User: What chemical problem does this site on the IprA winged helix-turn-helix domain-containing protein, from Gammaproteobacteria, pose for a 68-residue minibinder?

The target is: MDTGKLNSSFGRIHACYQKLQLNAHLPHVIACSENVECATGERFQPQDGFIYFLLSGQITLAVNDPDNLLGIVIEHMPLGLLEHYCPAVELLYQCLDRCRFARISVEDFERLFFYSSPEYMKELTTILAYMGIFALDAHNERGNLSGFQTIKSMLSRYLYRNEIDCGKRESLSAFIIKRTNLSRSYVYQVLAALKEGGYITVKKGQLISIDRKIPDKF

The starting binder is: SLNKEYVTIQVQIVVAILEGDMEAPRETLDFFDQFLDDAKTLPEEEVKERAEKYIKKKFKDLLEKRKQ

Folding the sequences together gives this model.
């Protein structure tokens, strides 16, 4: 085991997730499912109207572009779920080895999770929360977004935290540097450019407002 | 149903995060930010407890908004 991974943000989040043992639903999902396989190296595409639970193998997830790789799909996280409830999203999957899935129809999925058991619904909502946590961690730690897009995303987070102030406030630059792998010089460069371009107002190191829509590339 | 509406909202938040769109609901972003900070500094058990409390509160709040 790589000691660096045990001390990483991903490793700590993953350890918490694993201890929750979010699998009470799984035997019931399997009972309503068909077995589906995907070969090593094959691009996997969820079929409309179905949700897939990974039973074995490793599969990668990318967003919008194969080069925008977020990482390995985490155990018990269903595939096709996000696409079903948010059809505009484009998720790209590739099997790193032979993958086996339990494929459940959306009708059966909704019956099990929305109408059968509060425990299954609780497990699903917990899985969704962790999907968000892992996604945010992947963008912050692995740099899968451009450095500029990372700074852009941090601006809204900073403003939100300052509005709900229950304690001391960090400077904008410290907030970004502390929570990303971006260099100090790059962060300062981008913030200075955004300020000069009239996109943001900063006073005494604190972000006051986002004044204009910040473009995807700067 | 209320459960379907809740799941749909949570999926939209996850997708927004995946796409790097930081216009996701402020409460959820603050939780994620605090969780990442906590994961760097706090014992694993305490981090888990905070996450579980947040998830319970989020689901309860959705149900209460539905009744209004």
């Amino acid at each position: 085991m790589d000691t660096g991974k045990l001390n990483s943000s991903f490793g700590r989040i993953h350890a918490c997730y694993q201890k929750l043992q979010l699998n009470a639903h799984l035997p019931h999902v399997i009972a309503c499912s068909e077995n589906v396989e995907c070969a090593t190296g094959e691009r996997f595409q969820p079929q409309d109207g179905f949700i897939y639970f990974l039973l074995s193998g490793q599969i990668t997830l990318a967003v919008n572009d194969p080069d925008n790789l977020l990482g390995i799909v985490i155990e018990h996280m269903p595939l096709g779920l996000l696409e079903h409830y948010c059809p505009a999203v484009e998720l790209l999957y590739q099997c790193l080895d032979r993958c086996r899935f339990a494929r459940i129809s959306v009708e059966d999925f909704e019956r099990l999770f929305f109408y059968s058991s509060p425990e299954y619904m609780k497990e699903l909502t917990t899985i969704l929360a962790y999907m968000g946590i892992f996604a945010l961690d992947a963008h912050n730690e692995r740099g899968n977004l451009s450095g500029f897009q990372t700074i852009k995303s941090m601006l809204s987070r900073y403003l939100y935290r300052n509005e709900i102030d229950c304690g001391k406030r960090e400077s904008l630059s410290a907030f970004i540097i502390k929570r990303t792998n971006l260099s100090r010089s790059y962060v300062y460069q981008v913030l200075a450019a955004l300020k000069e371009g009239g996109y943001i107002t900063v006073k005494k190191g604190q972000l006051i407002s986002i004044d204009r829509k910040i473009p995807d590339k700067f | 149903s209320l459960n379907k509406e809740y799941v749909t909202i949570q999926v939209q938040i996850v997708v927004a995060i995946l796409e790097g769109d930081m216009e996701a609901p402020r409460e959820t972003l603050d939780f994620f930010d605090q969780f990442l900070d906590d994961a760097k500094t706090l014992p694993e058990e305490e981090v888990k407890e905070r996450a579980e409390k947040y998830i319970k509160k989020k689901f309860k709040d959705l149900l209460e908004k539905r009744k209004q």

Advisor: The site is largely nonpolar, formed by helices and neighbouring loops and strands. A binder must cover that uneven surface closely while leaving its charges and backbone groups with polar partners or water. All structures and changes in binding described here are predicted, not measured.

User: What happens on changing the binder's lysine 56 to phenylalanine, in helix 3?

Advisor: It ranks about the same as the start. Neither side chain holds a steady contact with the target, though the pose shifts.

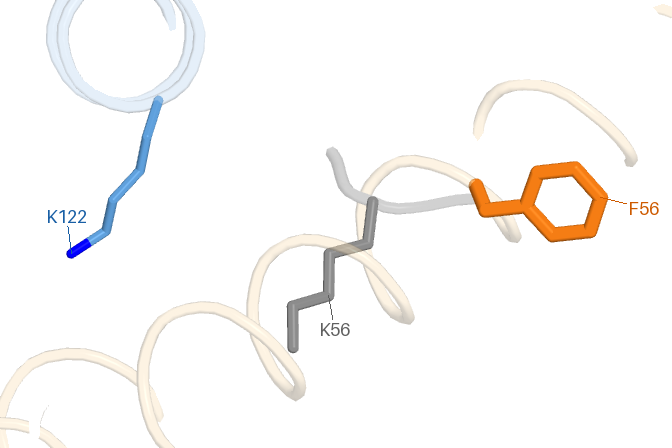
Lysine 56 to phenylalanine, with the old side chain gray, the new one orange and target Lys122 blue. These views use one predicted model apiece and draw its polar contacts as dashes; the discussion ignores those that don't recur across predictions.

User: And arginine 26 to lysine, in helix 2?

Advisor: The ranking hardly moves. Neither positive side chain engages the target, although a shifted pose brings binder Leu29 against target Leu136.

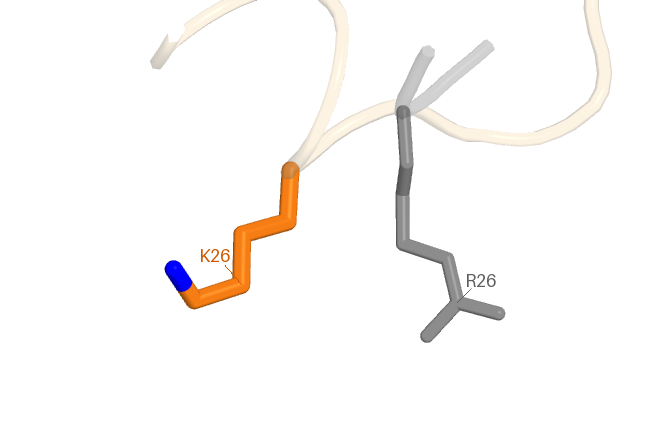
Arginine 26 to lysine, with no target residue close enough to draw.

User: What about aspartate 30 to glutamine, in the same helix?

Advisor: Predicted binding is essentially unchanged. Asp30 only grazes target Arg161, and the neutral glutamine finds no lasting partner. Elsewhere, binder Phe35 meets target Tyr130.

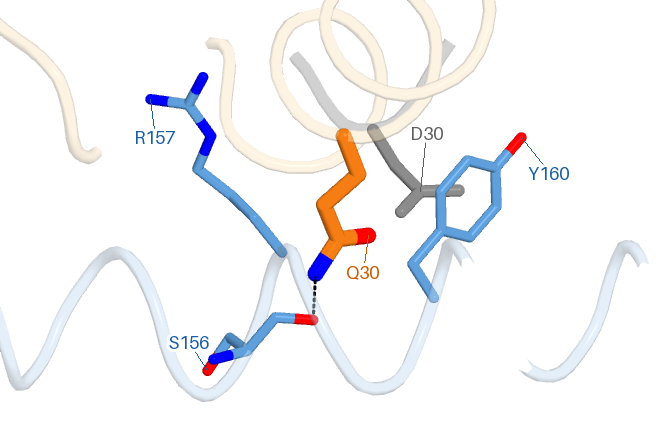
Aspartate 30 to glutamine, with target Ser156, Arg157 and Tyr160.

User: How does valine 14 to methionine fare, in helix 1?

Advisor: It ranks worse. Val14 rests against target Leu82 and Met131, whereas the methionine variant cannot be placed reliably. Both are nonpolar, so the longer chain may simply lack room.

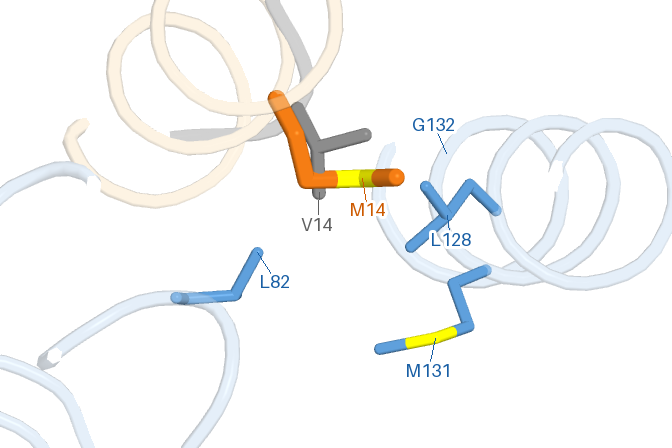
Valine 14 to methionine, with target Leu82, Leu128, Met131 and Gly132.

User: And methionine 22 to tyrosine, in the loop after helix 1?

Advisor: The two rank about level. Met22 brushes target Ser153, while tyrosine makes no stable contact. The pose shifts, and binder Phe35 reaches target Ala129.

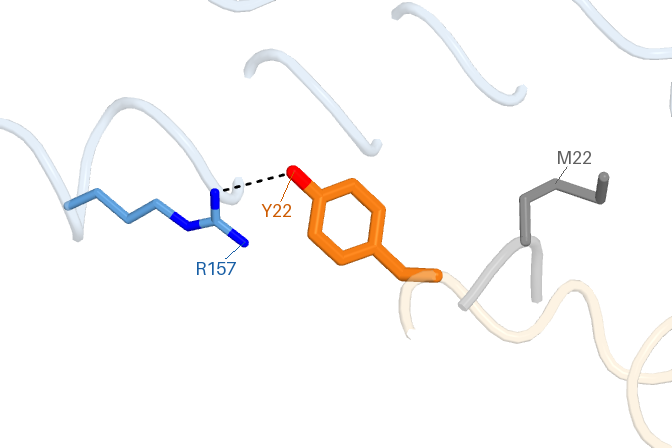
Methionine 22 to tyrosine, with target Arg157.

User: What does isoleucine 17 to alanine do, in helix 1?

Advisor: It leaves the ranking much the same. Ile17 lies against target Gly132, Ala135 and Leu136, and its backbone hydrogen-bonds to His139. Alanine keeps only Leu136. New contacts from binder Phe35 and Lys48 in a shifted pose may offset the loss.

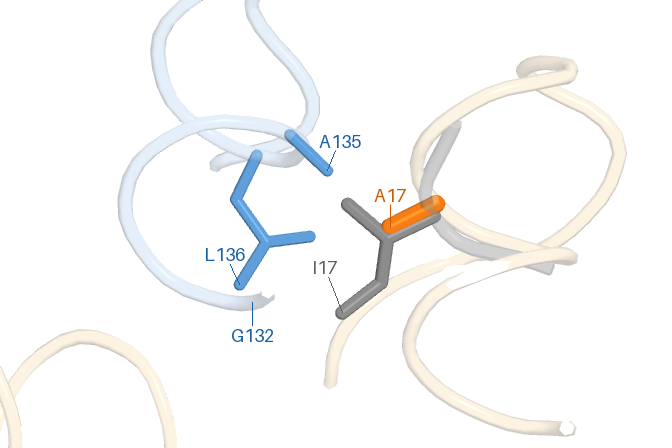
Isoleucine 17 to alanine, with target Gly132, Ala135 and Leu136.

User: And tyrosine 6 to histidine, earlier in that helix?

Advisor: It is predicted to bind about equally well. The smaller ring trades target Thr125 for Met121 as the pose shifts, and binder Val14 picks up target Gly132.

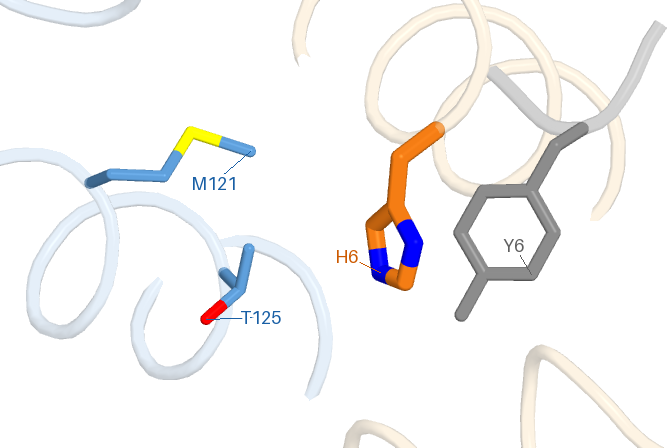
Tyrosine 6 to histidine, with target Met121 and Thr125.

User: What about arginine 26 to glutamate?

Advisor: The rank is similar, so the start remains the best design so far. The pose moves, but neither residue settles against the target. With lysine also tolerated, charge here seems to matter little.

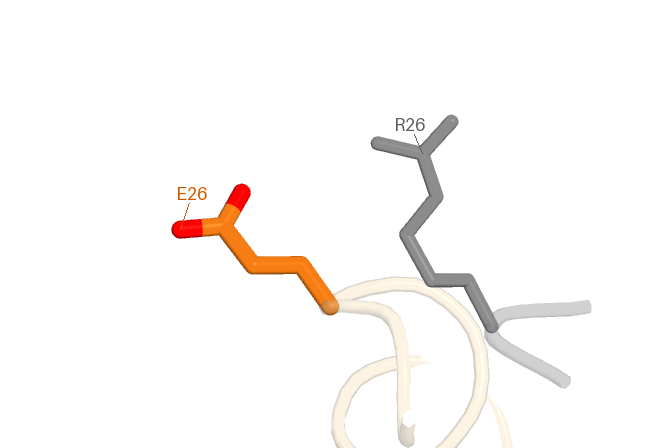
Arginine 26 to glutamate, with no target residue near enough to show.

User: How does phenylalanine 59 to asparagine fare, in helix 3?

Advisor: It ranks better and is carried forward. Phe59 skims target Met121 and Thr125; in a shifted pose, Asn59 lightly touches Tyr85, Cys86 and Pro87. Binder Glu19 gains a hydrogen bond to target Asn64, and binder Leu62 and Leu63 settle on target Ala88, while binder Ser1 and Val7 lose contacts. The benefit may come from this repositioning more than from asparagine's own contacts.

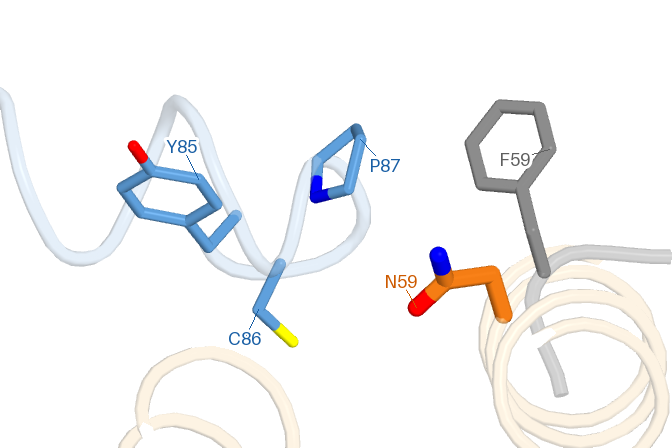
Phenylalanine 59 to asparagine, with target Tyr85, Cys86 and Pro87.

User: And valine 15 to tryptophan, in helix 1?

Advisor: This variant is predicted to bind far better and becomes the best design so far. Valine reaches target Cys86 and Val89; tryptophan keeps both and adds Val63, Glu90 and Leu91. Its broad ring probably covers surface that valine leaves open. Binder Glu19 and Leu62 lose their recent contacts, but Asn59 now hydrogen-bonds to the backbone of target Tyr85, and both Asn59 and binder Leu63 lean on target Pro87.

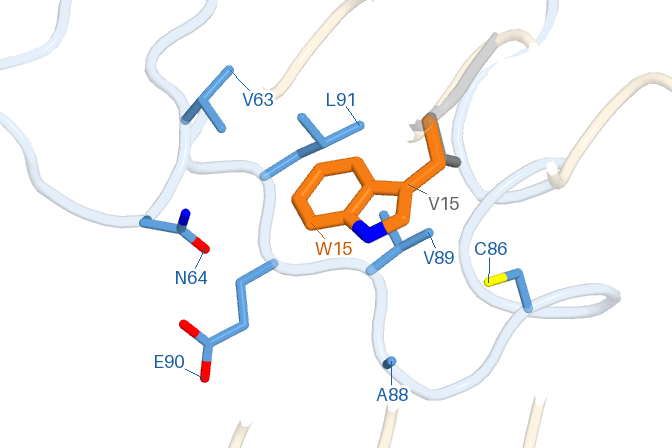
Valine 15 to tryptophan, with target residues including Val63, Cys86, Val89, Glu90 and Leu91.

User: What does arginine 66 to lysine do, in helix 3?

Advisor: It ranks about the same, and arginine stays. Both residues touch target Ala88, hydrogen-bond to its backbone and form a salt bridge with Glu90, so either positive group appears to serve.

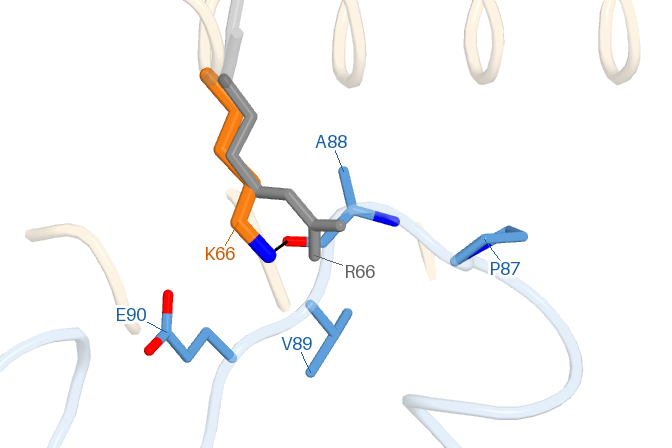
Arginine 66 to lysine, with target Pro87, Ala88, Val89 and Glu90.

User: And valine 11 to tyrosine, in helix 1?

Advisor: The design ranks far lower. Val11 nestles among target Leu82, Tyr85 and Leu128, and with tyrosine no trustworthy binding arrangement emerges. A bulky ring with a polar tip probably cannot fit this nonpolar space.

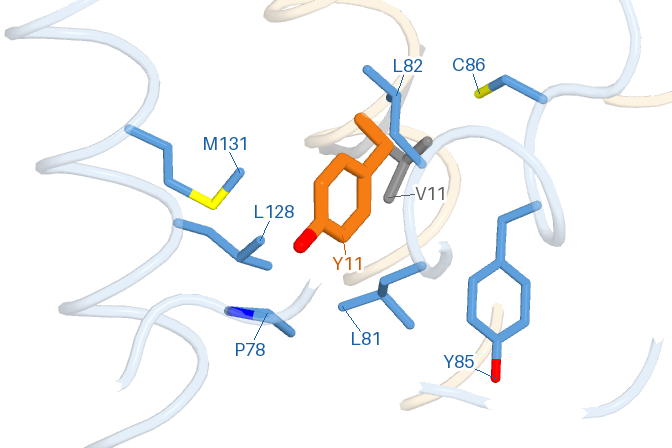
Valine 11 to tyrosine, with target residues including Leu82, Tyr85 and Leu128.

User: What about asparagine 59 to leucine?

Advisor: Predicted binding is far worse. Asn59 bonds to the backbone of target Tyr85 and rests on Pro87, while the leucine variant's placement is uncertain. Leucine is similar in size, but its side chain cannot hydrogen-bond. Since phenylalanine also ranks below asparagine, this position seems to prefer polarity.

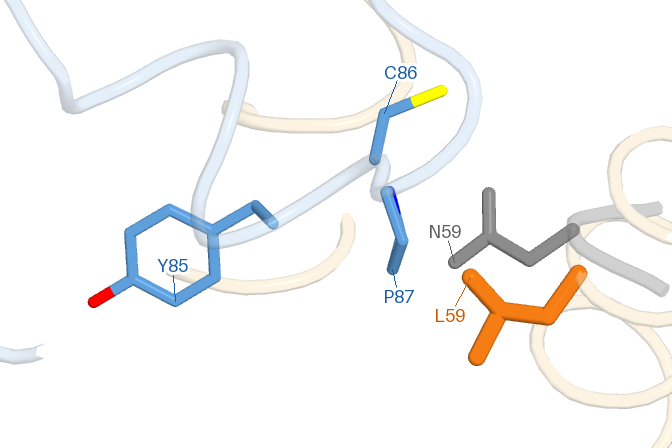
Asparagine 59 to leucine, laid onto the earlier pose, with target Tyr85, Cys86 and Pro87.

User: And serine 1 to asparagine, at the binder's tip?

Advisor: There is no real change in rank, so serine stays. Ser1 grazes target Phe114 and Tyr115; asparagine hydrogen-bonds to the former's backbone and lies against the latter. Contacts at a potentially mobile chain end may be worth little.

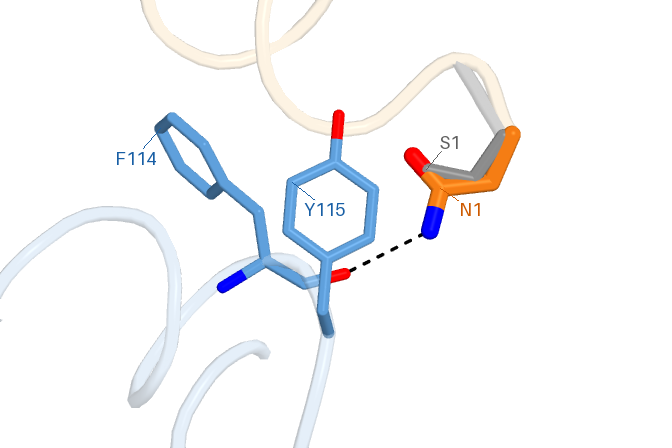
Serine 1 to asparagine, with target Phe114 and Tyr115.

User: How does tryptophan 15 to leucine fare?

Advisor: It ranks far worse. Leucine keeps target Cys86, Val89 and Leu91 and adds Leu82, but gives up Val63 and Glu90. Binder Asn59 and Leu63 also come away from target Pro87. Being nonpolar is apparently insufficient without the ring's reach.

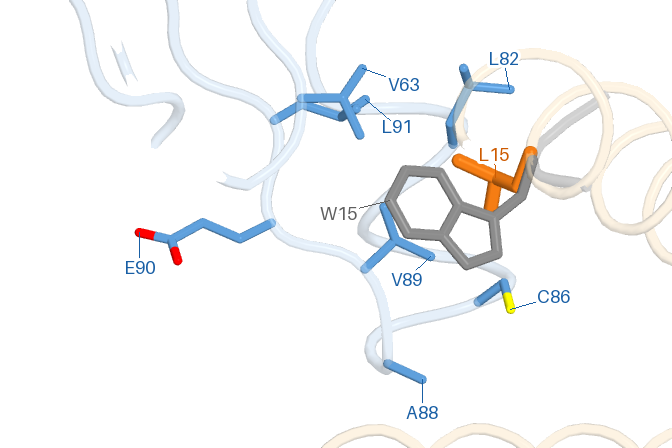
Tryptophan 15 to leucine, with target residues including Val63, Leu82, Cys86, Val89 and Leu91.

User: And isoleucine 17 to leucine?

Advisor: This substitution ranks higher and is kept. Leucine exchanges target Ala135 for Gly132, retaining Leu136 and the hydrogen bond from its own backbone to His139. Its different branching may suit the surface beside glycine, but the contacts do not clearly explain the gain, especially as alanine is tolerated in an earlier round.

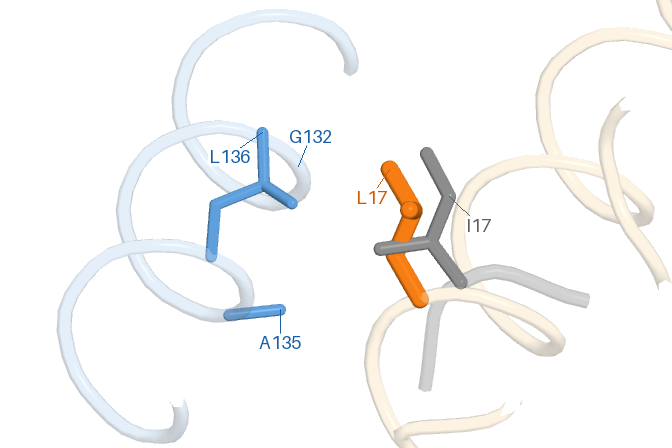
Isoleucine 17 to leucine, with target Gly132, Ala135 and Leu136.

User: What about tryptophan 15 to valine?

Advisor: It is predicted to bind far worse. Valine holds only target Cys86 and Val89, losing Val63, Glu90 and Leu91. Binder Asn59 loses its hydrogen bond, and both it and Leu63 leave target Pro87. Contacts regained by binder Leu18, Glu19 and Leu62 evidently do not compensate.

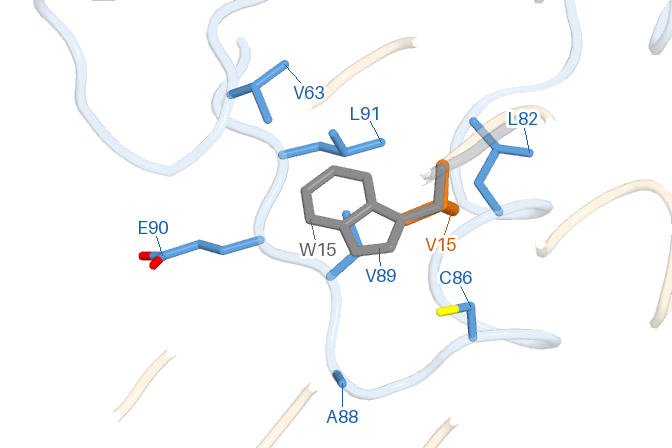
Tryptophan 15 to valine, with target residues including Val63, Cys86, Val89, Glu90 and Leu91.

User: Which design ranks highest overall, and what does this target want from a binder?

Advisor: The best combines phenylalanine 59 to asparagine, valine 15 to tryptophan and isoleucine 17 to leucine. It ranks far better than the start, with a confidently predicted interface.

Its sequence is: SLNKEYVTIQVQIVWALLEGDMEAPRETLDFFDQFLDDAKTLPEEEVKERAEKYIKKKNKDLLEKRKQ

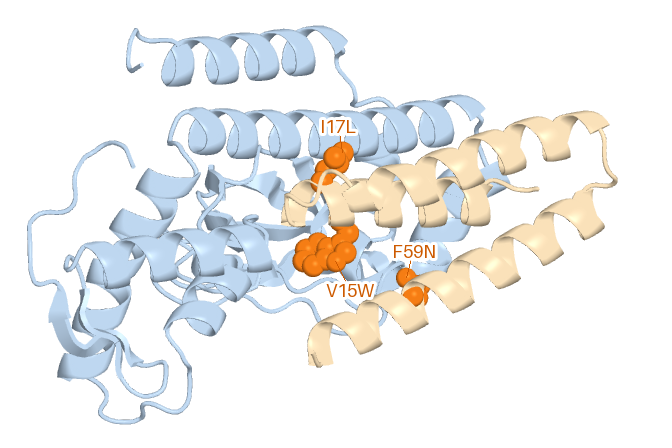
The whole final complex, with the target pale blue, the binder pale orange and side chains that differ from the start as orange spheres.

The predictions favor an interface carried by a mostly nonpolar face of binder helix 1. Its Val7 meets target Phe114, Met121 and Leu124, while its Val11 and Val14 sit against target Leu82 and Leu128. Binder Leu17 and Leu18 cover target Gly132, Ala135 and Leu136, with leucine preferred to isoleucine at 17. Polar contacts flank this face: binder Asn3 and Gln10 bond to the target backbone, and binder Lys4 pairs with target Glu110, though none of the three is varied here.

At the target loop from Cys86 to Glu90, the predictions favor tryptophan's broad ring at binder position 15, a small hydrogen-bonding asparagine at 59, and either arginine or lysine at 66. They disfavor shrinking position 15 to leucine or valine, enlarging 11 to tyrosine or 14 to methionine, and placing a nonpolar side chain at 59. The substitutions tried at binder positions 1, 6, 22, 26, 30 and 56 make little predicted difference.